# Substitutions in a helical minibinder against a bacterial protease-domain protein

The starting design was a 77-residue minibinder that laid two helices against a bacterial putative ATP-dependent zinc protease domain-containing protein.

Target sequence: MKQPQQTTLSSATVVGWREWLSLPALGIERIKAKVDTGARTSAIHAFEVEPFQKQNAQWVRFALHPNQDDTETVIWCEAEVIDERNVTDSGGHTEKRFVILTEVKMGPLTWPIEVTLTNRDNMLFRMLLGRTAMTAGHIIVNPSMSFLTDESQGPHNDTQPTNEILDGESE

Starting design: LEELKRELRRVYAKYMFNKAMYELLQDIAENTGDNGIHAEAYMYSEMYFKLYVMYNAQTQALREQIAAAEEELRRRQ

Predicted starting complex, target first:
Amino acid sequence: MKQPQQTTLSSATVVGWREWLSLPALGIERIKAKVDTGARTSAIHAFEVEPFQKQNAQWVRFALHPNQDDTETVIWCEAEVIDERNVTDSGGHTEKRFVILTEVKMGPLTWPIEVTLTNRDNMLFRMLLGRTAMTAGHIIVNPSMSFLTDESQGPHNDTQPTNEILDGESE
Amino acid sequence: LEELKRELRRVYAKYMFNKAMYELLQDIAENTGDNGIHAEAYMYSEMYFKLYVMYNAQTQALREQIAAAEEELRRRQ
Repeated sequence: MKQPQQTTLSSATVVGWREWLSLPALGIERIKAKVDTGARTSAIHAFEVEPFQKQNAQWVRFALHPNQDDTETVIWCEAEVIDERNVTDSGGHTEKRFVILTEVKMGPLTWPIEVTLTNRDNMLFRMLLGRTAMTAGHIIVNPSMSFLTDESQGPHNDTQPTNEILDGESE
Repeated sequence: LEELKRELRRVYAKYMFNKAMYELLQDIAENTGDNGIHAEAYMYSEMYFKLYVMYNAQTQALREQIAAAEEELRRRQ
């Protein structure tokens, strides 16, 4: 019996439900992301979001805290705005979000993704990696593992006891 | 300079076309209950995503070249 071609299984990268990423074009060397199959588009928690015009294109300048539990380190970023989307949160409040296009690096993988900029969305992660980023990067999530692509450490199995210091994210 | 601006308009049109195709196919994939249509829409959307990313990079590069040329002409006035 001939099976359908399963390109995602043969060429896919298995990742944990949370991973360390870098966003080189934004100057972000290391940021912890939730790999969130419930989100269509990736998001970064950003503050001081200010649009401006550059060379007849809309750009945005924004700040973020790249490290969880560190509110003193701030990285300022600029990127071209490729879209503005109205997003309604779980409380029914609609927020207009800028969308940017940037490269993401996760372990040996580097690929472009769309990212929305969101303001104080009570998330325990500075970044969410959404379905469009997962399909573009050929990503498959193992929900029992963490940091599978972190080349500085081996895989983490979240279903086993560990002495790892948790960042408070379990959502 | 005018050649660069003409090229920017051409590349920007390609950028807009491929971005629109990507968005349409993503919406189809996300809203269909048919697994075959879902898979096919995602497959074609990946092609358009790669193209729109490429044309976005080209528009940025052309805008930088145009800005540099305009600055050079302004200095010579």

Every structure and binding outcome described here came from computation, not experiment.

On the binder's first helix, Lys19 rested on target Ile82, while Asp27 and Glu30 formed salt bridges with target Arg40 and Arg131, respectively. Binder Glu23 lay near the like charges of target Asp83 and Glu114. On the second helix, Phe49, Tyr52, Val53 and Asn56 covered a hydrophobic patch on the target's strands, made of Ile82, Leu101 and Pro112. Farther along, binder Gln60 and Arg63 met target Glu80, and binder Ala67 touched target Gln55.

Each design was made by substitutions in the best binder so far, called the reference, and compared with it. The starting design was the first reference.

## 1. Asp27 to Glu and Phe49 to Tyr

Asp27 had paired with target Arg40, and Phe49 had lain against target Leu101 and Pro112. Together the substitutions were predicted to destabilize the complex severely. The binder could not be placed reliably, so no new contacts could be read. A longer acid may have fitted the salt bridge poorly, or a hydroxyl may have been costly to bury on the hydrophobic patch.

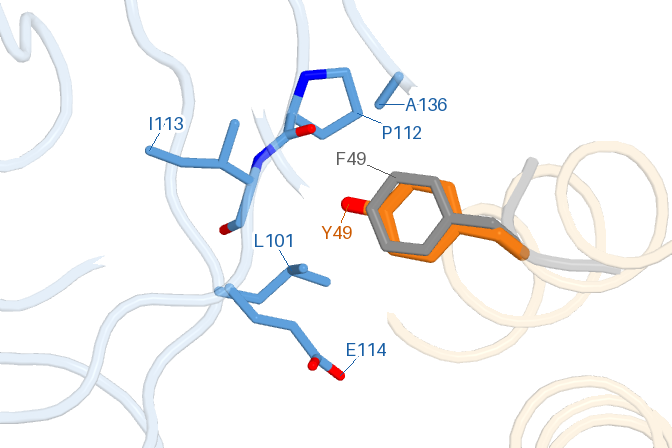
Phe49 to Tyr, laid onto the reference pose near target Leu101, Pro112 and Ala136, with the old side chain gray, the new one orange and target residues blue. Here and below, any dashes link polar atoms that lie close in one sampled model; some don't hold up in repeat predictions, and the text doesn't count them.

## 2. Asp27 to Pro and Arg63 to Val

Both original residues had formed salt bridges, Asp27 with target Arg40 and Arg63 with target Glu80. The arginine had also lain along target Gln55 and Ala57. This design was expected to reduce affinity greatly, and its position on the target was uncertain. Neither replacement carried a charge, and proline may also have distorted the first helix.

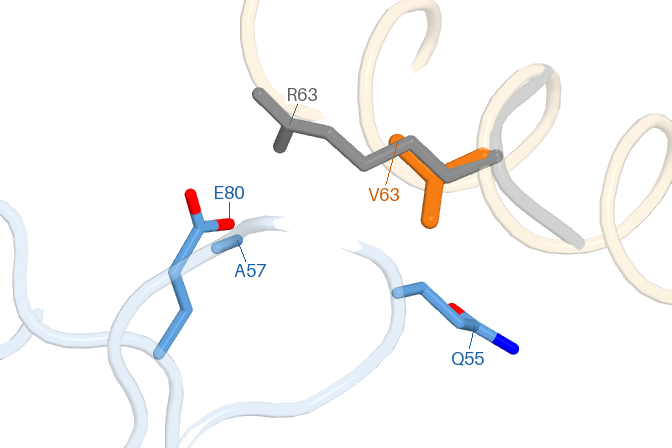
Arg63 to Val, superimposed on the reference pose beside target Gln55, Ala57 and Glu80.

## 3. Gln26 to Phe and Glu46 to Gln

Gln26 had only grazed target Arg40 and Thr132, and Glu46 had scarcely reached target His138. The pair was predicted to be helpful, and this design became the reference.

Phe26 settled against target Arg40, Thr132 and Thr135, and Gln46 also met that last threonine. Binder Phe49 gained contact with target Ala136, while binder Glu30 stopped leaning on target Arg40. An aromatic ring can cover threonine methyl groups and an arginine's carbon chain, which plausibly helped, although neither substitution was tested alone.

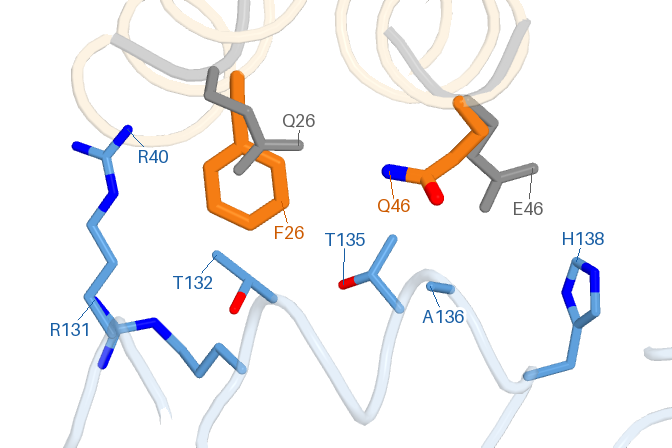
Gln26 to Phe and Glu46 to Gln, with target Arg40, Thr132, Thr135 and His138.

## 4. Asn56 to Phe and Glu64 to Ala

In the reference, binder Asn56 hydrogen-bonded to target Glu80 and touched target Leu101, while Glu64 brushed target Gln55. The substitutions were expected to enhance affinity, and both were carried forward.

Phe56 gave up the hydrogen bond but spread across target Glu80, Ile82 and Leu101. Ala64 remained at the margin. Fuller coverage of the hydrophobic patch was a likely reason, though alanine's preference for helices could also have contributed.

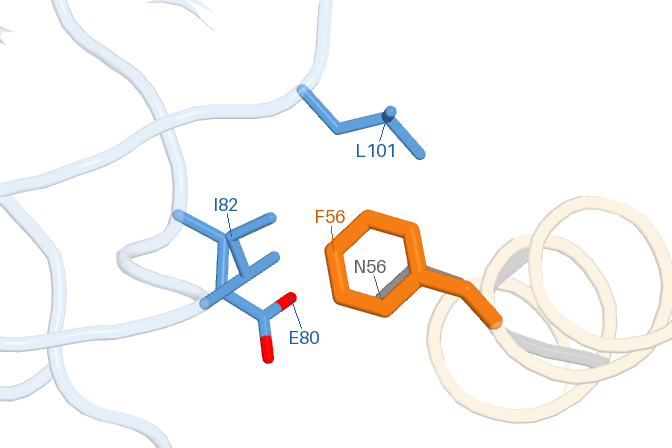
Asn56 to Phe, with target Glu80, Ile82 and Leu101.

## 5. Tyr42 to Leu and Gln46 to Met

Tyr42 had made only glancing contact with target Thr135, whereas Gln46 had rested on it. The new design was predicted to stabilize the complex and took over as the reference.

Leu42 now sat against target Thr135, and Met46 reached both target Thr135 and Ala136. Aliphatic side chains probably suited the methyl groups on this target helix, but the gain could be assigned only to the pair.

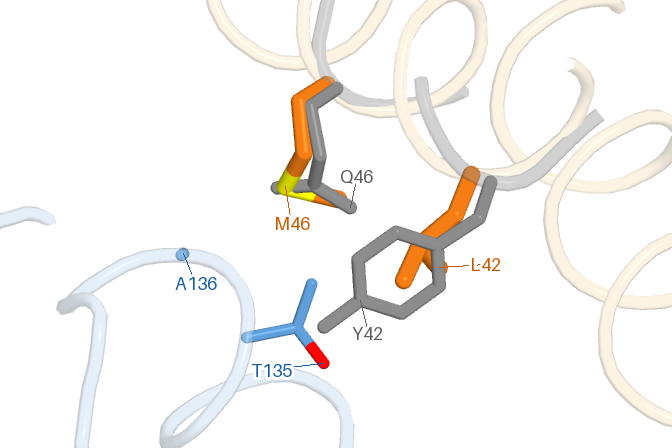
Gln46 to Met and Tyr42 to Leu, with target Thr135 and Ala136.

## 6. Val53 to Leu and Arg63 to Lys

Val53 had contacted target Leu101 and Pro112, and Arg63 had spanned target Gln55, Ala57 and Glu80. Although conservative, these substitutions were predicted to be very harmful.

Leu53 kept the same partners. Lys63 retained the salt bridge and the contact with target Ala57 but lost target Gln55. Elsewhere, binder Lys19 traded its packing on target Ile82 for a salt bridge with target Asp83. Such modest changes did not readily explain so large a penalty. Leucine may have crowded its site, or lysine may have lacked arginine's reach.

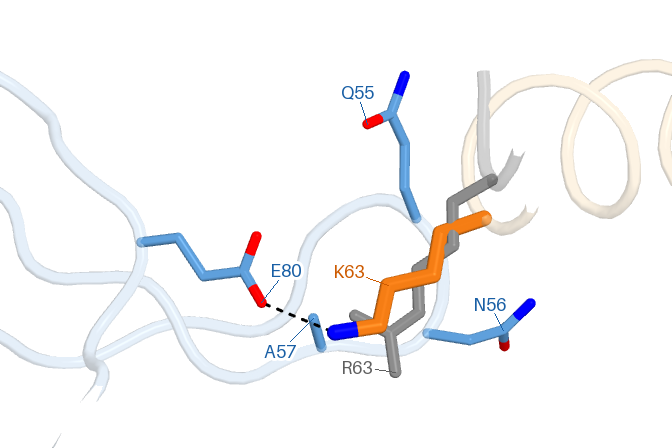
Arg63 to Lys, with target Gln55, Ala57 and Glu80.

## 7. Glu40 to Leu and Met46 to Asn

Binder Glu40 had made no consistent contact, while Met46 had covered target Thr135 and Ala136. The pair was predicted to be harmless, with no clear gain, so the reference was retained.

Leu40 also stayed clear of the target, Asn46 only skimmed target Thr135, Ala136 and His138, and binder Arg63 lost its packing on target Gln55. The result suggested that methionine's contacts were dispensable, unless Leu40 compensated indirectly.

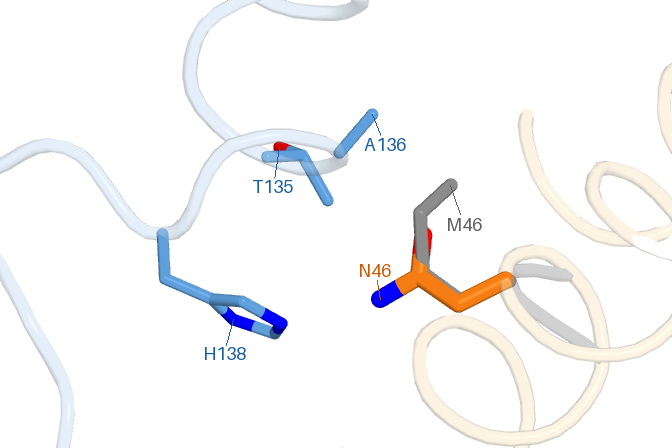
Met46 to Asn, with target Thr135, Ala136 and His138.

## 8. Gln60 to Met and Arg63 to Met

Both residues had engaged target Glu80, Gln60 through a hydrogen bond and Arg63 through a salt bridge. Replacing them was expected to reduce affinity sharply.

Met60 lay against target Glu80, and Met63 hardly reached target Gln55 and Ala57. New contacts from binder Lys19 to target Asp83 and binder Tyr52 to target Glu114 did not make up the difference. The likely cost was covering a carboxylate while removing its polar partners.

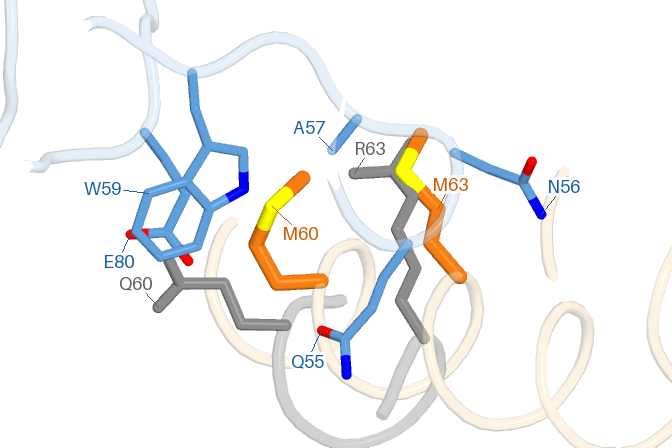
Arg63 to Met and Gln60 to Met, with target Gln55, Ala57, Trp59 and Glu80.

## 9. Lys19 to His and Tyr52 to Ile

Lys19 had rested on target Ile82 and hydrogen-bonded to its backbone. Tyr52 had touched target Leu101 and hydrogen-bonded to target Glu114. A large destabilization of the complex was predicted.

His19 bonded to target Glu114 instead, and Ile52 found no lasting partner. Binder Tyr15 took over the backbone bond, while binder Glu23 and Phe49 gained target Arg85 and Ile113, respectively. These contacts apparently could not replace the combined packing and hydrogen bonding of the longer originals.

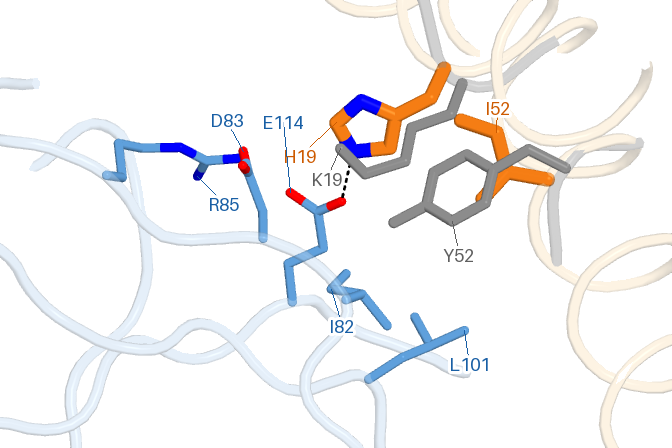
Lys19 to His and Tyr52 to Ile, with target Ile82, Leu101 and Glu114.

## 10. Glu30 to Ala and Tyr52 to Leu

Glu30 had formed a salt bridge with target Arg131, and Tyr52 had linked target Leu101 and Glu114. This combination was predicted to be strongly harmful.

Neither new residue held on to the target, although binder Lys19 gained target Asp83 and binder Phe26 gained target Arg131. Leucine, like isoleucine, lacked tyrosine's length and hydroxyl, which probably mattered, but the lost salt bridge could also have been responsible.

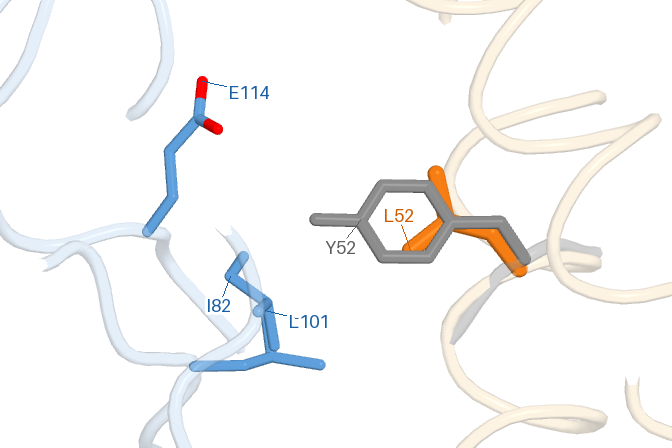
Tyr52 to Leu, with target Ile82, Leu101 and Glu114.

## 11. Tyr22 to His and Ala64 to Asn

Both residues had been peripheral, Tyr22 near target Glu114 and Thr132, and Ala64 near target Gln55. Affinity was expected to be much reduced.

His22 made no stable contact, while Asn64 hydrogen-bonded to target Gln55. Binder Lys19 and Glu23 gained salt bridges with target Asp83 and Arg85, respectively, though the lysine also approached that arginine's positive charge. Binder Met46 lost target Ala136, and binder Gln60 lost its bond to target Glu80. These scattered changes suggested a shifted fit but revealed no single cause.

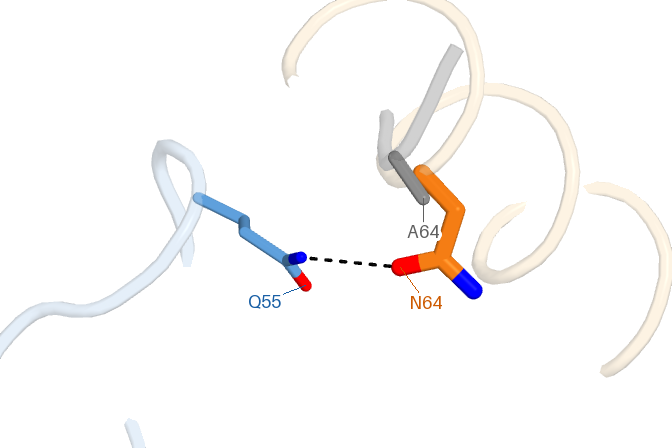
Ala64 to Asn, with target Gln55.

## 12. Glu23 to Asn and Phe49 to Leu

Glu23 had sat near the acidic target residues Asp83 and Glu114, and Phe49 had bridged target Pro112 and Ala136. The substitutions were predicted to destabilize the complex greatly.

Asn23 removed the like-charge pairing and hydrogen-bonded to target Arg40, and binder Phe26 gained target Arg131. However, Leu49 only brushed the ring's former partners, and binder Val53 lost target Leu101. Looser hydrophobic packing probably outweighed any electrostatic relief.

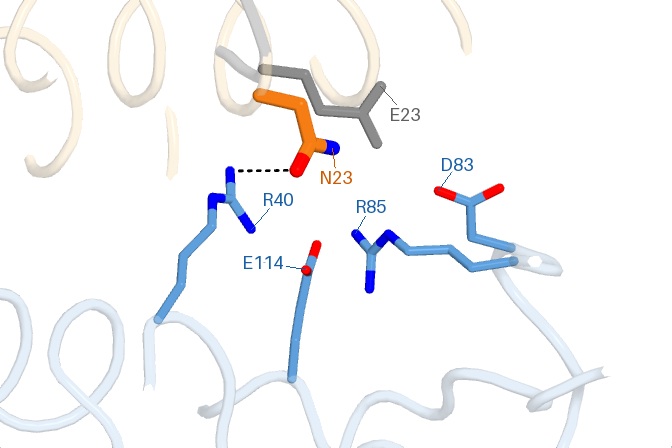
Glu23 to Asn, with target Arg40, Asp83 and Glu114.

## 13. Lys19 to Val and Phe49 to Tyr

Lys19 had held target Ile82, and Phe49 had lain on target Pro112 and Ala136. The design was expected to reduce affinity steeply, and no dependable binding arrangement emerged. Valine's side chain could not supply lysine's hydrogen bond. Tyr49 had also appeared in design 1, hinting that its hydroxyl was unwelcome, but another substitution accompanied it each time.

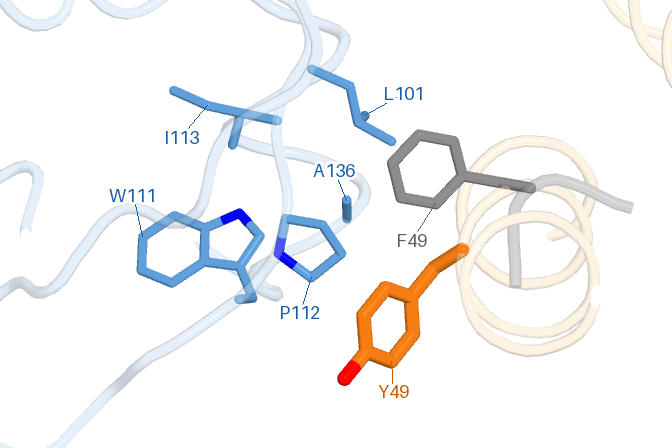
Phe49 to Tyr, overlaid on the reference pose among target Leu101, Trp111, Pro112 and Ala136.

## 14. Lys19 to Gly and Phe26 to Tyr

Lys19 had bonded to the backbone of target Ile82, while Phe26 had covered target Arg40, Thr132 and Thr135. These changes were predicted to be highly harmful.

Gly19 lost touch with the target, and Tyr26 kept target Arg40 and Thr132 but not Thr135. Binder Tyr52 came away from target Leu101, while binder Tyr22 gained a hydrogen bond to target Glu114. The lost contacts probably contributed, and glycine may also have loosened the helix.

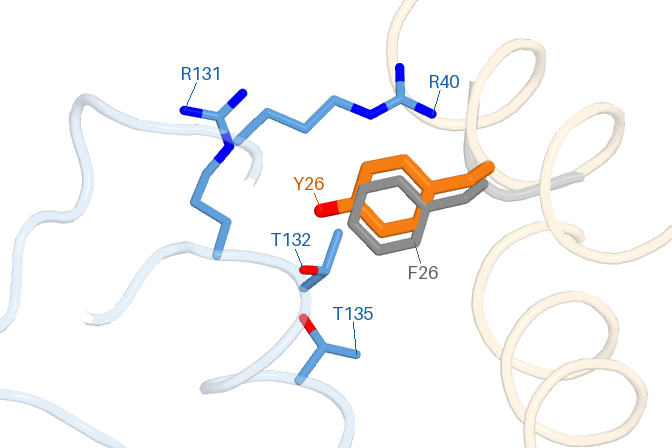
Phe26 to Tyr, with target Arg40, Thr132 and Thr135.

## 15. Phe26 to Glu and Met46 to Gln

Phe26 and Met46 had shared target Thr135, the ring also meeting target Arg40 and Thr132, and the methionine target Ala136. The pair was predicted to destabilize the complex.

Glu26 made only faint contact with target Arg40 and Thr132, and Gln46 kept target Thr135 alone. Binder Leu42 lost that threonine, while binder Glu30 regained target Arg40. Since position 46 had tolerated asparagine, losing the ring was the likelier cause, and placing an acid near the arginine produced no new salt bridge.

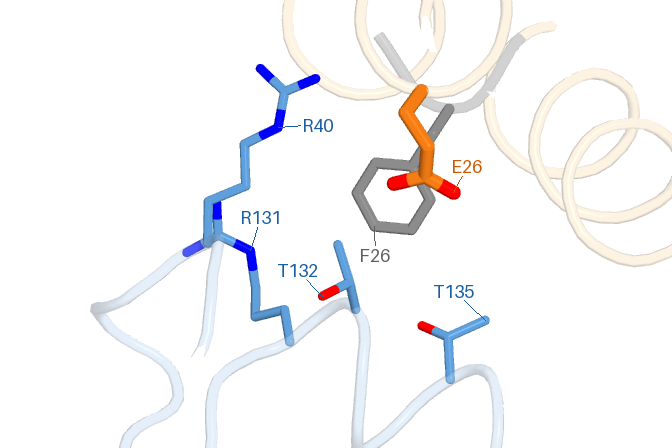
Phe26 to Glu, with target Arg40, Arg131, Thr132 and Thr135.

## 16. Val53 to Trp and Arg63 to His

Val53 had nestled against target Leu101 and Pro112, and Arg63 had paired with target Glu80 alongside Gln55 and Ala57. A large reduction in affinity was expected, and the binder's placement could not be trusted. Tryptophan was plausibly too bulky for the site, while histidine, shorter and mostly neutral, was probably a poor stand-in for arginine.

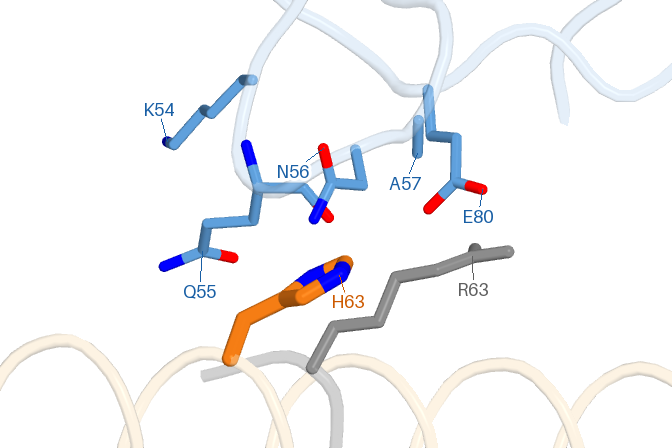
Arg63 to His, set onto the reference pose near target Gln55, Ala57 and Glu80.

## What the predictions favored

Design 5 was the best overall and was expected to enhance affinity greatly over the start. It carried Gln26 to Phe, Tyr42 to Leu, Glu46 to Met, Asn56 to Phe and Glu64 to Ala.

Final design: LEELKRELRRVYAKYMFNKAMYELLFDIAENTGDNGIHAEALMYSMMYFKLYVMYFAQTQALRAQIAAAEEELRRRQ

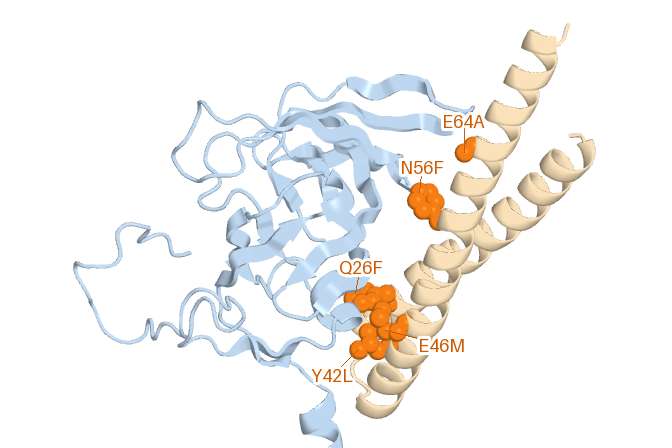
The whole final complex, with the target pale blue, the binder pale orange and side chains that differ from the start as orange spheres.

Because substitutions came in pairs, preferences at single positions remained inferences. The predictions favored hydrophobic coverage of two neighboring target surfaces. On the strands bearing Ile82, Leu101 and Pro112, this meant binder phenylalanines at 49 and 56, a compact valine at 53, and a tyrosine at 52 that also bonded to target Glu114. On the target helix bearing Thr132, Thr135 and Ala136, it meant phenylalanine at binder position 26 and leucine at 42, with more freedom at 46.

Around this core, the favored designs kept their polar partners: binder Lys19 for the backbone of target Ile82, binder Asp27 and Glu30 for target Arg40 and Arg131, and binder Gln60 and Arg63 for target Glu80. The predictions disfavored designs that replaced those partners, even with the same charge, and designs that enlarged binder Val53, added a hydroxyl to binder Phe26 or Phe49, or removed the ring at 26, 49 or 52. New hydrogen bonds and salt bridges elsewhere did not rescue such designs.